The target is a bacterial DUF2132 domain-containing protein.

Target sequence: MSYEVNYENNPLHGLGLKDLLVEIVDHYGFEILHAYLNINSFKTNPSIESSVKFLKKKEWAREKVEAFYLYEFKNLPRASDVQFGLAPRDRLIPEGELPGKPTELSLKDADRLREKRAQRTAKHHGRYSD

Starting nanobody binder, numbered sequentially: QVQLVESGGGLVQAGGSLRLSCAASGSTSRLIVTGWYRQAPGKQRDFLAVILFGGKARYADSVKGRFTISRDNAKNTAYLQMNSLKVEDTAVYYCAALDASNLDTDYWGQGTQVTVSS

Co-folded model of the target and the binder:
């Protein structure tokens, strides 16, 4: 028996970075995206064009946004341990897994996550204030 | 269905090299992703490297430049070449893989011990 690997089930396949950003910015806005992702280009004078430029240069930020697209915006199942080592665009989505509704996010939810991270940082490091 | 067997572990002096192998067997095993991991006693399992069927590889920052993952598709085998070994590399090393027939399940080997002495 053979099983064909279908990379086209990954919604990032064939999706340019600009179109990706338009989708999530239209849904959440830059303020919520920055609060959740903590990406500087979403904070200071944000625009689609400036964010595309930043994400093309910063692989860590691009992959953070791409993972957000898969798991929060498209609500797909989390990657397995083996797949987690891959870049988000290289991950394989089983044929039966279809995108769901975007995760509902609010600034209140983002603030709770930031507060939890700040409490953990202060508890473990003390001298790092961010 | 798929069985993974690691080999090539052992005792080596710091600064030395080892090459680990991960051989796959089973009914139909087309390993589309293979990875290497390690676990020291009392610690969480650490990601080291991963390679796609087509040869594209990624590495954890901690081993980049010292370790090289590769694969031989004809033998259905993946390798981890480990150079400039340090005492801190002492751990049980595991391979894991994703087979084309079942994207929902990671297959894991039993592990091979690597011990680096000073």
């Amino acid at each position: 028996m053979s099983y064909e690997v279908n990379y086209e089930n990954n919604p990032l396949h064939g999706l340019g970075l600009k179109d990706l950003l338009v989708e999530i910015v239209d849904h959440y806005g830059f303020e919520i995206l920055h609060a959740y992702l903590n990406i500087n280009s979403f904070k200071t004078n944000p625009s689609i064009e400036s964010s595309v430029k930043f994400l093309k240069k910063k692989e860590w930020a691009r992959e953070k946004v791409e993972a957000f697209y898969l798991y929060e915006f498209k609500n797909l199942p989390r990657a397995s341990d083996v797949q987690f080592g891959l870049a988000p665009r290289d991950r394989l989505i089983p044929e039966g897994e279809l995108p769901g509704k975007p995760t509902e996010l609010s600034l209140k939810d983002a603030d709770r996550l930031r507060e939890k991270r700040a409490q953990r940082t202060a508890k473990h490091h003390g001298r790092y204030s961010d | 269905q798929v069985q993974l067997v690691e080999s090539g572990g052992g005792l080596v002096q710091a600064g030395g090299s080892l090459r680990l192998s991960c051989a796959a067997s089973g009914s139909t095993s087309r390993l589309i992703v293979t990875g290497w991991y390690r676990q020291a006693p009392g610690k969480q399992r650490d990601f080291l490297a991963v390679i796609l069927f087509g040869g594209k590889a990624r590495y954890a920052d901690s081993v980049k430049g010292r370790f090289t993952i590769s694969r031989d598709n004809a033998k259905n085998t993946a390798y981890l070449q480990m150079n400039s070994l340090k005492v801190e590399d002492t751990a049980v090393y595991y391979c894991a893989a994703l087979d084309a027939s079942n994207l929902d399940t990671d297959y894991w080997g039993q592990g091979t011990q690597v011990t680096v002495s000073s």

All structures and binding outcomes here are computed predictions, not measurements.

## Variant 1

Is Leu98Lys predicted to hurt binding?

Prediction: Yes, it hurts. In the binder's CDR3, lysine rests against target Gln83 just as leucine does, but finds no partner for its charge. Binder Lys56 also ends up near the similarly charged target Arg89. Either could explain the loss, and the starting design remains the parent.

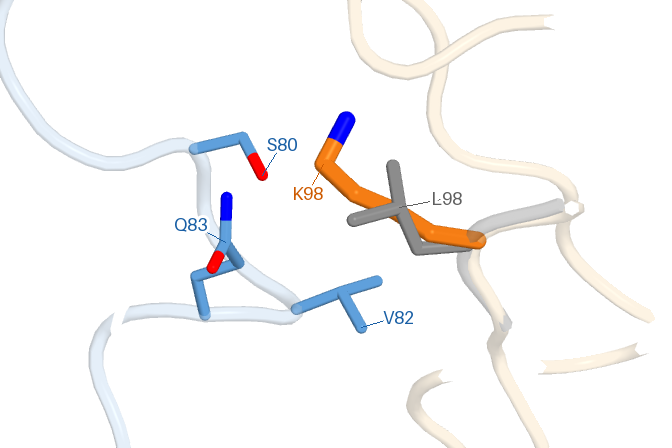
Leu98Lys near target Ser80, Val82 and Gln83, with the old side chain gray, the new one orange and target residues blue. Throughout, dashed lines are the polar contacts of just the one model drawn; the text counts only contacts that most of the models share.

## Variant 2

Is Ile32Lys + Lys56Glu + Ser101Gly + Asp106Glu expected to enhance or reduce affinity?

Prediction: Expected to reduce it sharply, with no reliable pose. In the parent, Ile32 meets target Val5 and Leu92, Lys56 pairs with target Asp90, and Asp106 hydrogen-bonds to target Ser80 and the Asp81 and Val82 backbone. Ser101 has no consistent partner. Charging a hydrophobic contact, reversing a paired charge or lengthening a hydrogen-bonding side chain could each be responsible.

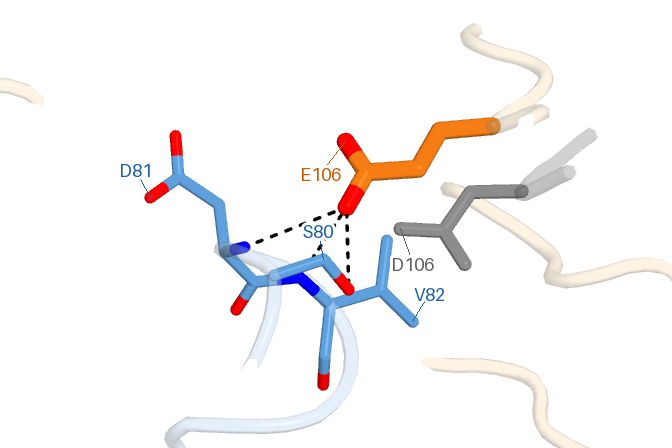
Asp106Glu beside target Ser80, Asp81 and Val82.

## Variant 3

With Thr28His + Val50Ala + Arg58Leu + Ala97Gly, is modelled binding tightened or loosened?

Prediction: Greatly loosened, by the look of it, and the pose becomes uncertain. The parent's CDR2 covers target Gly85 and Leu86 with Val50, while Arg58 bonds to target Glu63 and the Gly85 backbone. Alanine offers less surface, and leucine's side chain can make neither bond. Thr28 and Ala97 contribute little contact, but no swap can be singled out.

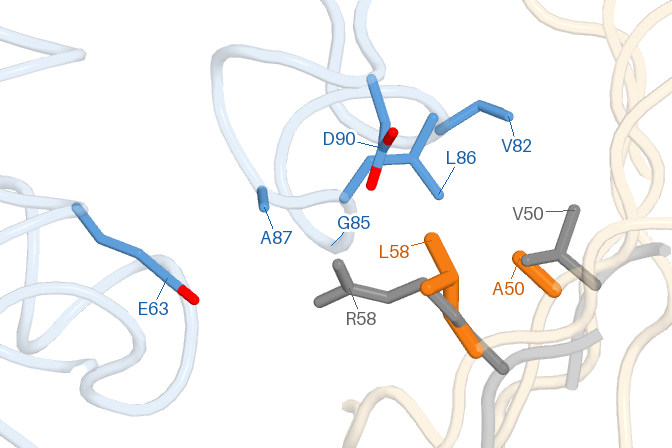
Arg58Leu and Val50Ala near target Glu63, Gly85, Leu86 and Ala87.

## Variant 4

True or false: Leu98Val would cost the binder some predicted binding.

Prediction: False; it gains binding. The shorter side chain trades target Gln83 for the hydrophobic Val82, and binder Leu103 gains a backbone hydrogen bond to Gln83. Together with the lysine result, this suggests that position 98 suits a compact, nonpolar residue. This variant becomes the parent.

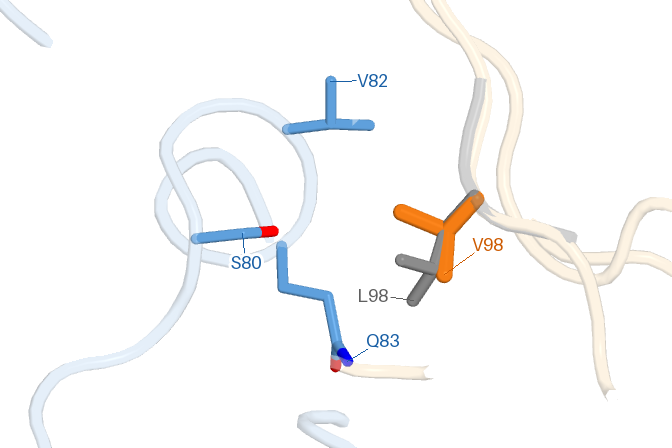
Leu98Val near target Ser80, Val82 and Gln83.

## Variant 5

Is Val33Trp + Val98Leu + Leu103Phe + Asp106Leu predicted to hurt binding?

Prediction: Yes, severely, leaving no trustworthy pose. The parent's Val33 lies against target Val82 and Leu86, and its Leu103 against Leu92 and Pro94, where aromatic rings may not fit. The variant also undoes the gain at 98 and removes Asp106's hydrogen-bonding group. The blame cannot be divided.

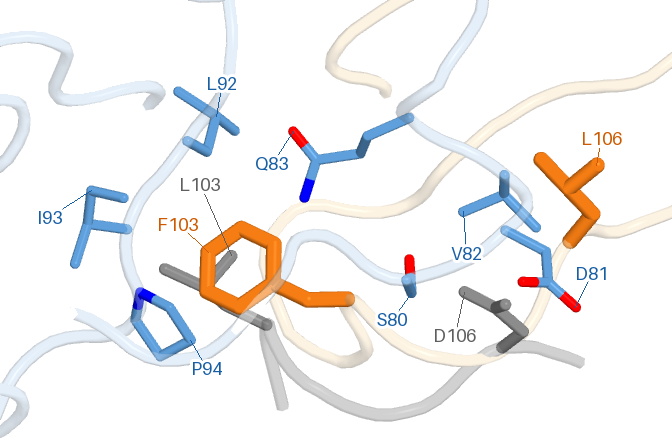
Leu103Phe and Asp106Leu near target Ser80, Asp81, Val82, Leu92 and Pro94.

## Variant 6

Is Val33Ser + Phe53Leu + Tyr59Leu + Asp106Asn expected to enhance or reduce affinity?

Prediction: Expected to reduce it greatly, with no dependable placement. The parent's Phe53 only grazes target Val5, and Tyr59 has no lasting contact. Likelier causes, though neither is isolated, are the polar serine facing target Val82 and Leu86, and asparagine's amide replacing a carboxylate that accepts backbone hydrogen bonds.

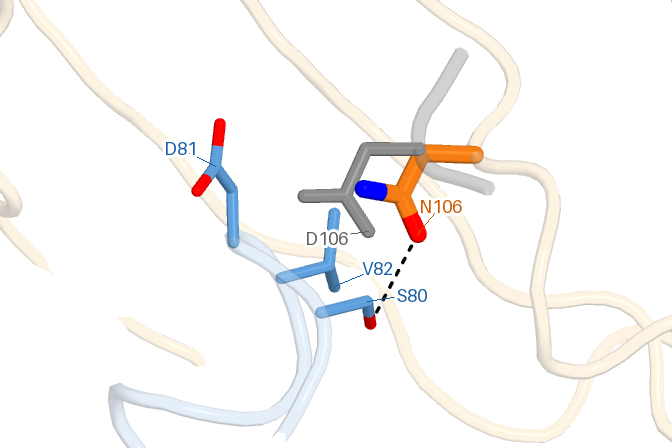
Asp106Asn beside target Ser80, Asp81 and Val82.

## Variant 7

With Arg58Gln, is modelled binding tightened or loosened?

Prediction: Loosened, by the look of it. Arginine forms a salt bridge with target Glu63, hydrogen-bonds to the Gly85 and Leu86 backbone, and leans on Leu86 and Ala87. Glutamine merely brushes Gly85, Ala87, Asp90 and Arg127. Losing these bonds without replacement probably explains the decline, and the parent keeps arginine.

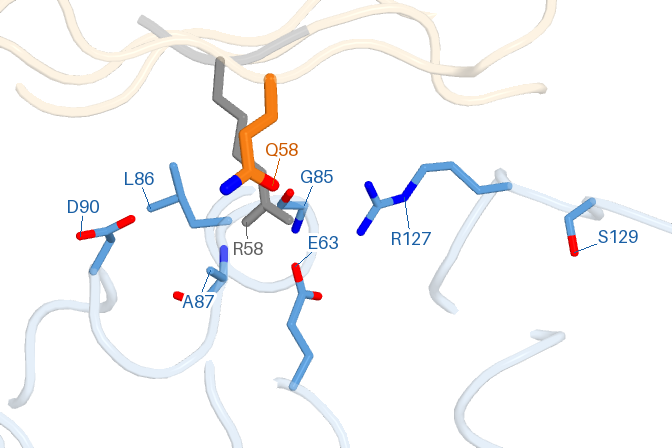
Arg58Gln near target Glu63, Gly85, Leu86 and Ala87.

## Variant 8

True or false: Phe53Tyr would cost the binder some predicted binding.

Prediction: False; binding is retained. This CDR2 ring skims target Val5, and as tyrosine it also skims Tyr3. The added hydroxyl finds no hydrogen bond to the target, and the swap is not kept.

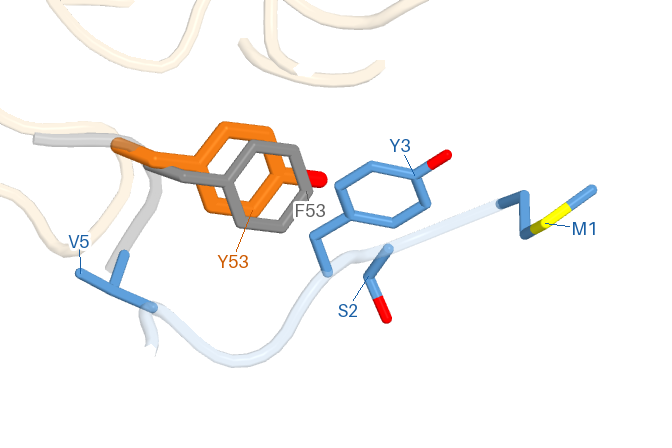
Phe53Tyr near target Tyr3 and Val5.

## Variant 9

Is Ile32Val + Phe53Ala + Arg58Asn + Asp104Lys predicted to hurt binding?

Prediction: No, it helps, and the pose shifts. Val32 keeps the contact with target Leu92, while Ala53 settles against Tyr3. Asn58 gives up the Glu63 salt bridge but, unlike glutamine, still hydrogen-bonds to the Gly85 backbone. Where Asp104 hardly reaches target Ser80, Lys104 lies along Pro94 and forms a salt bridge with Glu97.

Binder Leu52 and framework Asn73 also gain contacts with target Tyr7 and Tyr3, respectively. The new charge pair plausibly contributes, but credit belongs to the whole set, which is carried into the new parent.

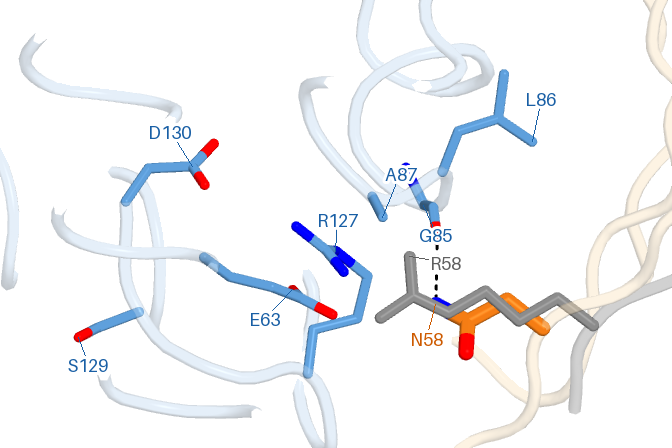
Arg58Asn near target Glu63, Gly85, Leu86 and Ala87.

## Variant 10

Is Ala97Val expected to enhance or reduce affinity?

Prediction: Expected to do neither. Both residues make only glancing contact with target Val82, so the extra bulk in CDR3 seems to add nothing useful. The parent keeps alanine.

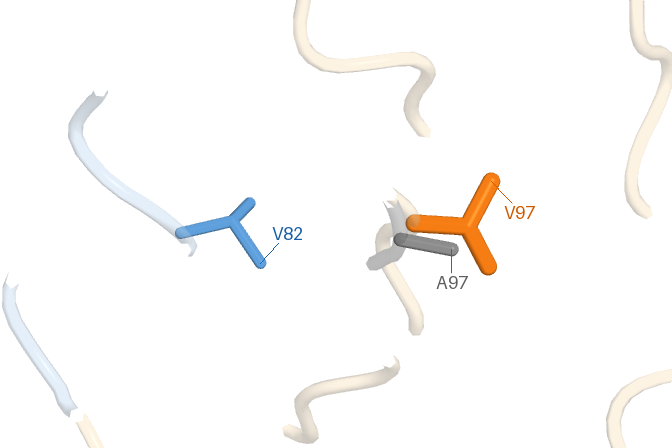
Ala97Val near target Val82.

## Variant 11

With Arg30Lys, is modelled binding tightened or loosened?

Prediction: Seemingly neither. Lysine preserves this CDR1 position's contact with target Tyr3 but loses arginine's hydrogen bond to the Glu4 backbone. That bond appears dispensable, though arginine stays in the parent.

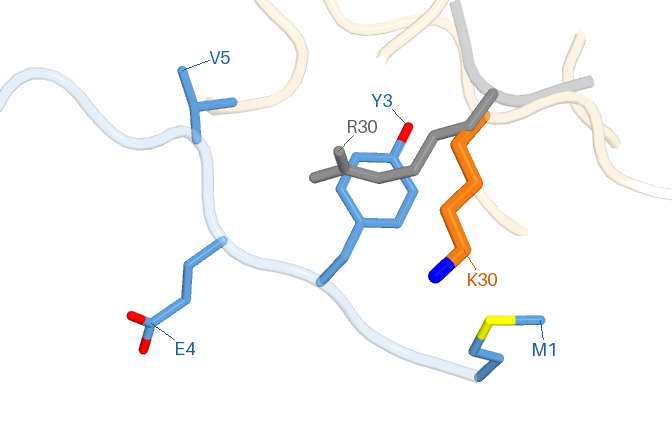
Arg30Lys near target Tyr3 and Glu4.

## Variant 12

True or false: Ser29Ala + Arg30Pro + Tyr59Phe + Ala96Gly would cost the binder some predicted binding.

Prediction: False; binding is retained. Pro30 still meets target Tyr3, without the Glu4 bond. Positions 29 and 96 stay in light touch with target Tyr3 and Val82, respectively, and 59 stays out of steady contact.

Elsewhere, binder Val33 reaches target Gln83, Tyr37 bonds to the Val82 backbone, and Ala100 takes up contact with Tyr3 as Asn73 loses it. These changes may offset one another, and none of the swaps is kept.

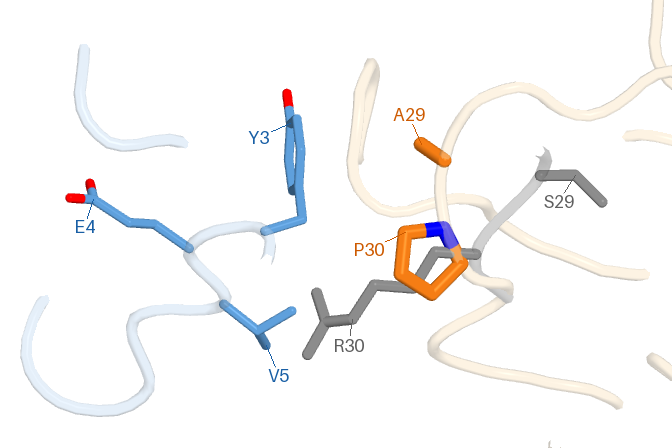
Arg30Pro and Ser29Ala near target Tyr3, Glu4 and Val5.

## Variant 13

Is Gly54Arg predicted to hurt binding?

Prediction: No, binding is essentially unchanged. Glycine in CDR2 scarcely reaches target Tyr3 and Val5. Arginine lies against Tyr7 and forms a salt bridge with Asp90, while binder Asn73 loses its contact with Tyr3. A new salt bridge evidently need not bring a net gain, and the parent stands.

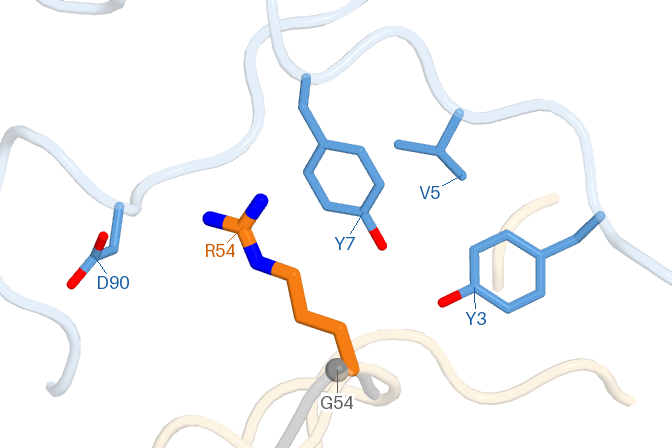
Gly54Arg near target Tyr3, Val5, Tyr7 and Asp90.

## Variant 14

Is Gly54Asp expected to enhance or reduce affinity?

Prediction: Expected to enhance it. Aspartate fits against target Val5 and Tyr7 and hydrogen-bonds to Tyr7. Binder Lys56 also bonds to Tyr7, leaving both its partner Asp90 and the repulsive Arg89 on the target, while binder Val33 gains contact with Gln83.

Since arginine also touches Tyr7 without helping, the hydrogen bonds around this tyrosine may be what matters. This variant becomes the parent.

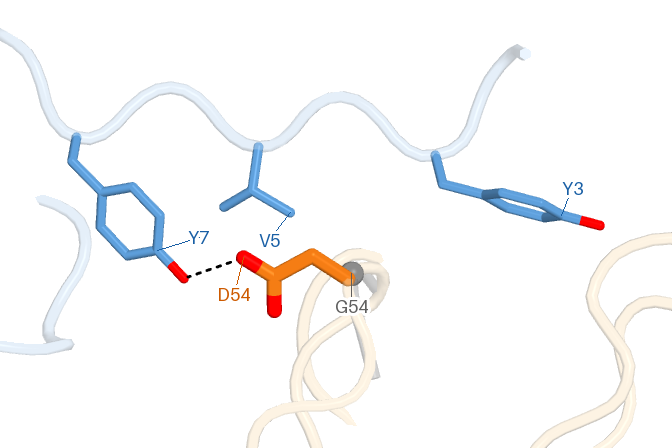
Gly54Asp near target Tyr3, Val5 and Tyr7.

## Variant 15

With Asn58Lys, is modelled binding tightened or loosened?

Prediction: Seemingly neither. Lysine exchanges the hydrogen bond to the target's Gly85 backbone for a salt bridge with Glu63 and contact with Leu86. Binder Lys56 also pairs with target Asp90 again. The trade looks even, and asparagine stays.

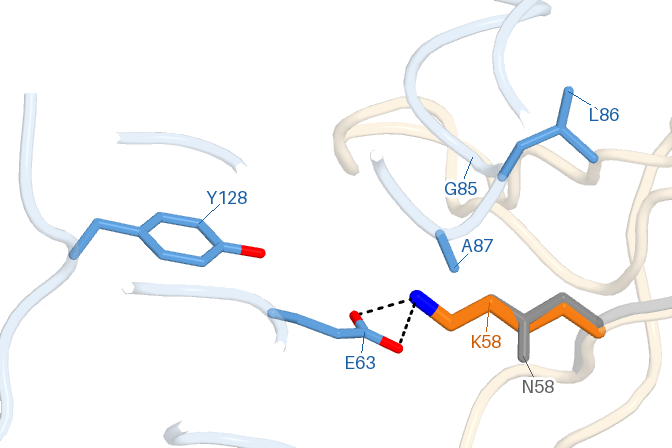
Asn58Lys near target Glu63, Gly85 and Leu86.

## Variant 16

True or false: Gly35Pro + Asn58Asp + Tyr59Gly + Lys104Arg would cost the binder some predicted binding.

Prediction: True, much binding is lost, and no convincing pose emerges. Aspartate cannot donate Asn58's hydrogen bond to target Gly85. Arginine keeps Lys104's charge but may fit differently among target Arg78, Pro94 and Glu97. Gly35 and Tyr59 have little target contact, yet proline and glycine there could disturb the binder's fold. The cause is unresolved, and the parent stands.

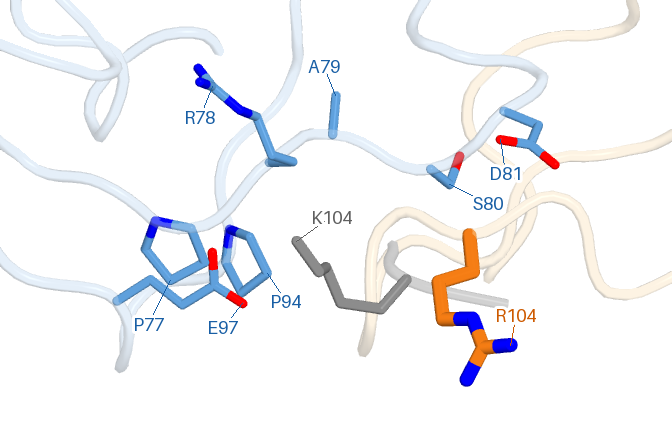
Lys104Arg near target Arg78, Pro94 and Glu97.

## What the predictions favor

The best design is variant 14, carrying Ile32Val + Phe53Ala + Gly54Asp + Arg58Asn + Leu98Val + Asp104Lys. It is predicted to bind far better than the start, with a confidently modelled interface.

Final sequence: QVQLVESGGGLVQAGGSLRLSCAASGSTSRLVVTGWYRQAPGKQRDFLAVILADGKANYADSVKGRFTISRDNAKNTAYLQMNSLKVEDTAVYYCAAVDASNLKTDYWGQGTQVTVSS

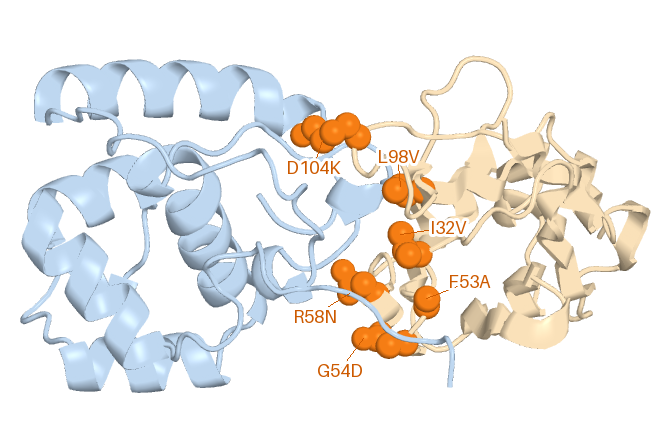
The final complex, with the target pale blue, the binder pale orange and side chains that differ from the start as orange spheres.

The predictions favor nonpolar side chains of modest size at the center: binder Val33, Val50 and Val98 over the target's stretch from Val82 to Leu86, and Val32, Leu52 and Leu103 around target Leu92. Framework Phe47 covers target Gly85.

Around them, the favored design uses well-placed polar groups. Binder Asp54 and Lys56 hydrogen-bond to target Tyr7, Lys104 pairs with Glu97 and bonds to the Arg78 backbone, and Asp106 holds Ser80 and the adjoining backbone despite the nearby negative Asp81. Position 58 seems to need a side chain that reaches either the target's Gly85 backbone or Glu63. Positions 30, 53 and 97 tolerate some variation.

The clearest things to avoid are lysine at 98 and glutamine at 58. Replacing Val33 or Asp106, or putting acids at 56 or 58, also looks risky, though those swaps appear only in combinations. Extra bulk or another salt bridge does not by itself improve predicted binding.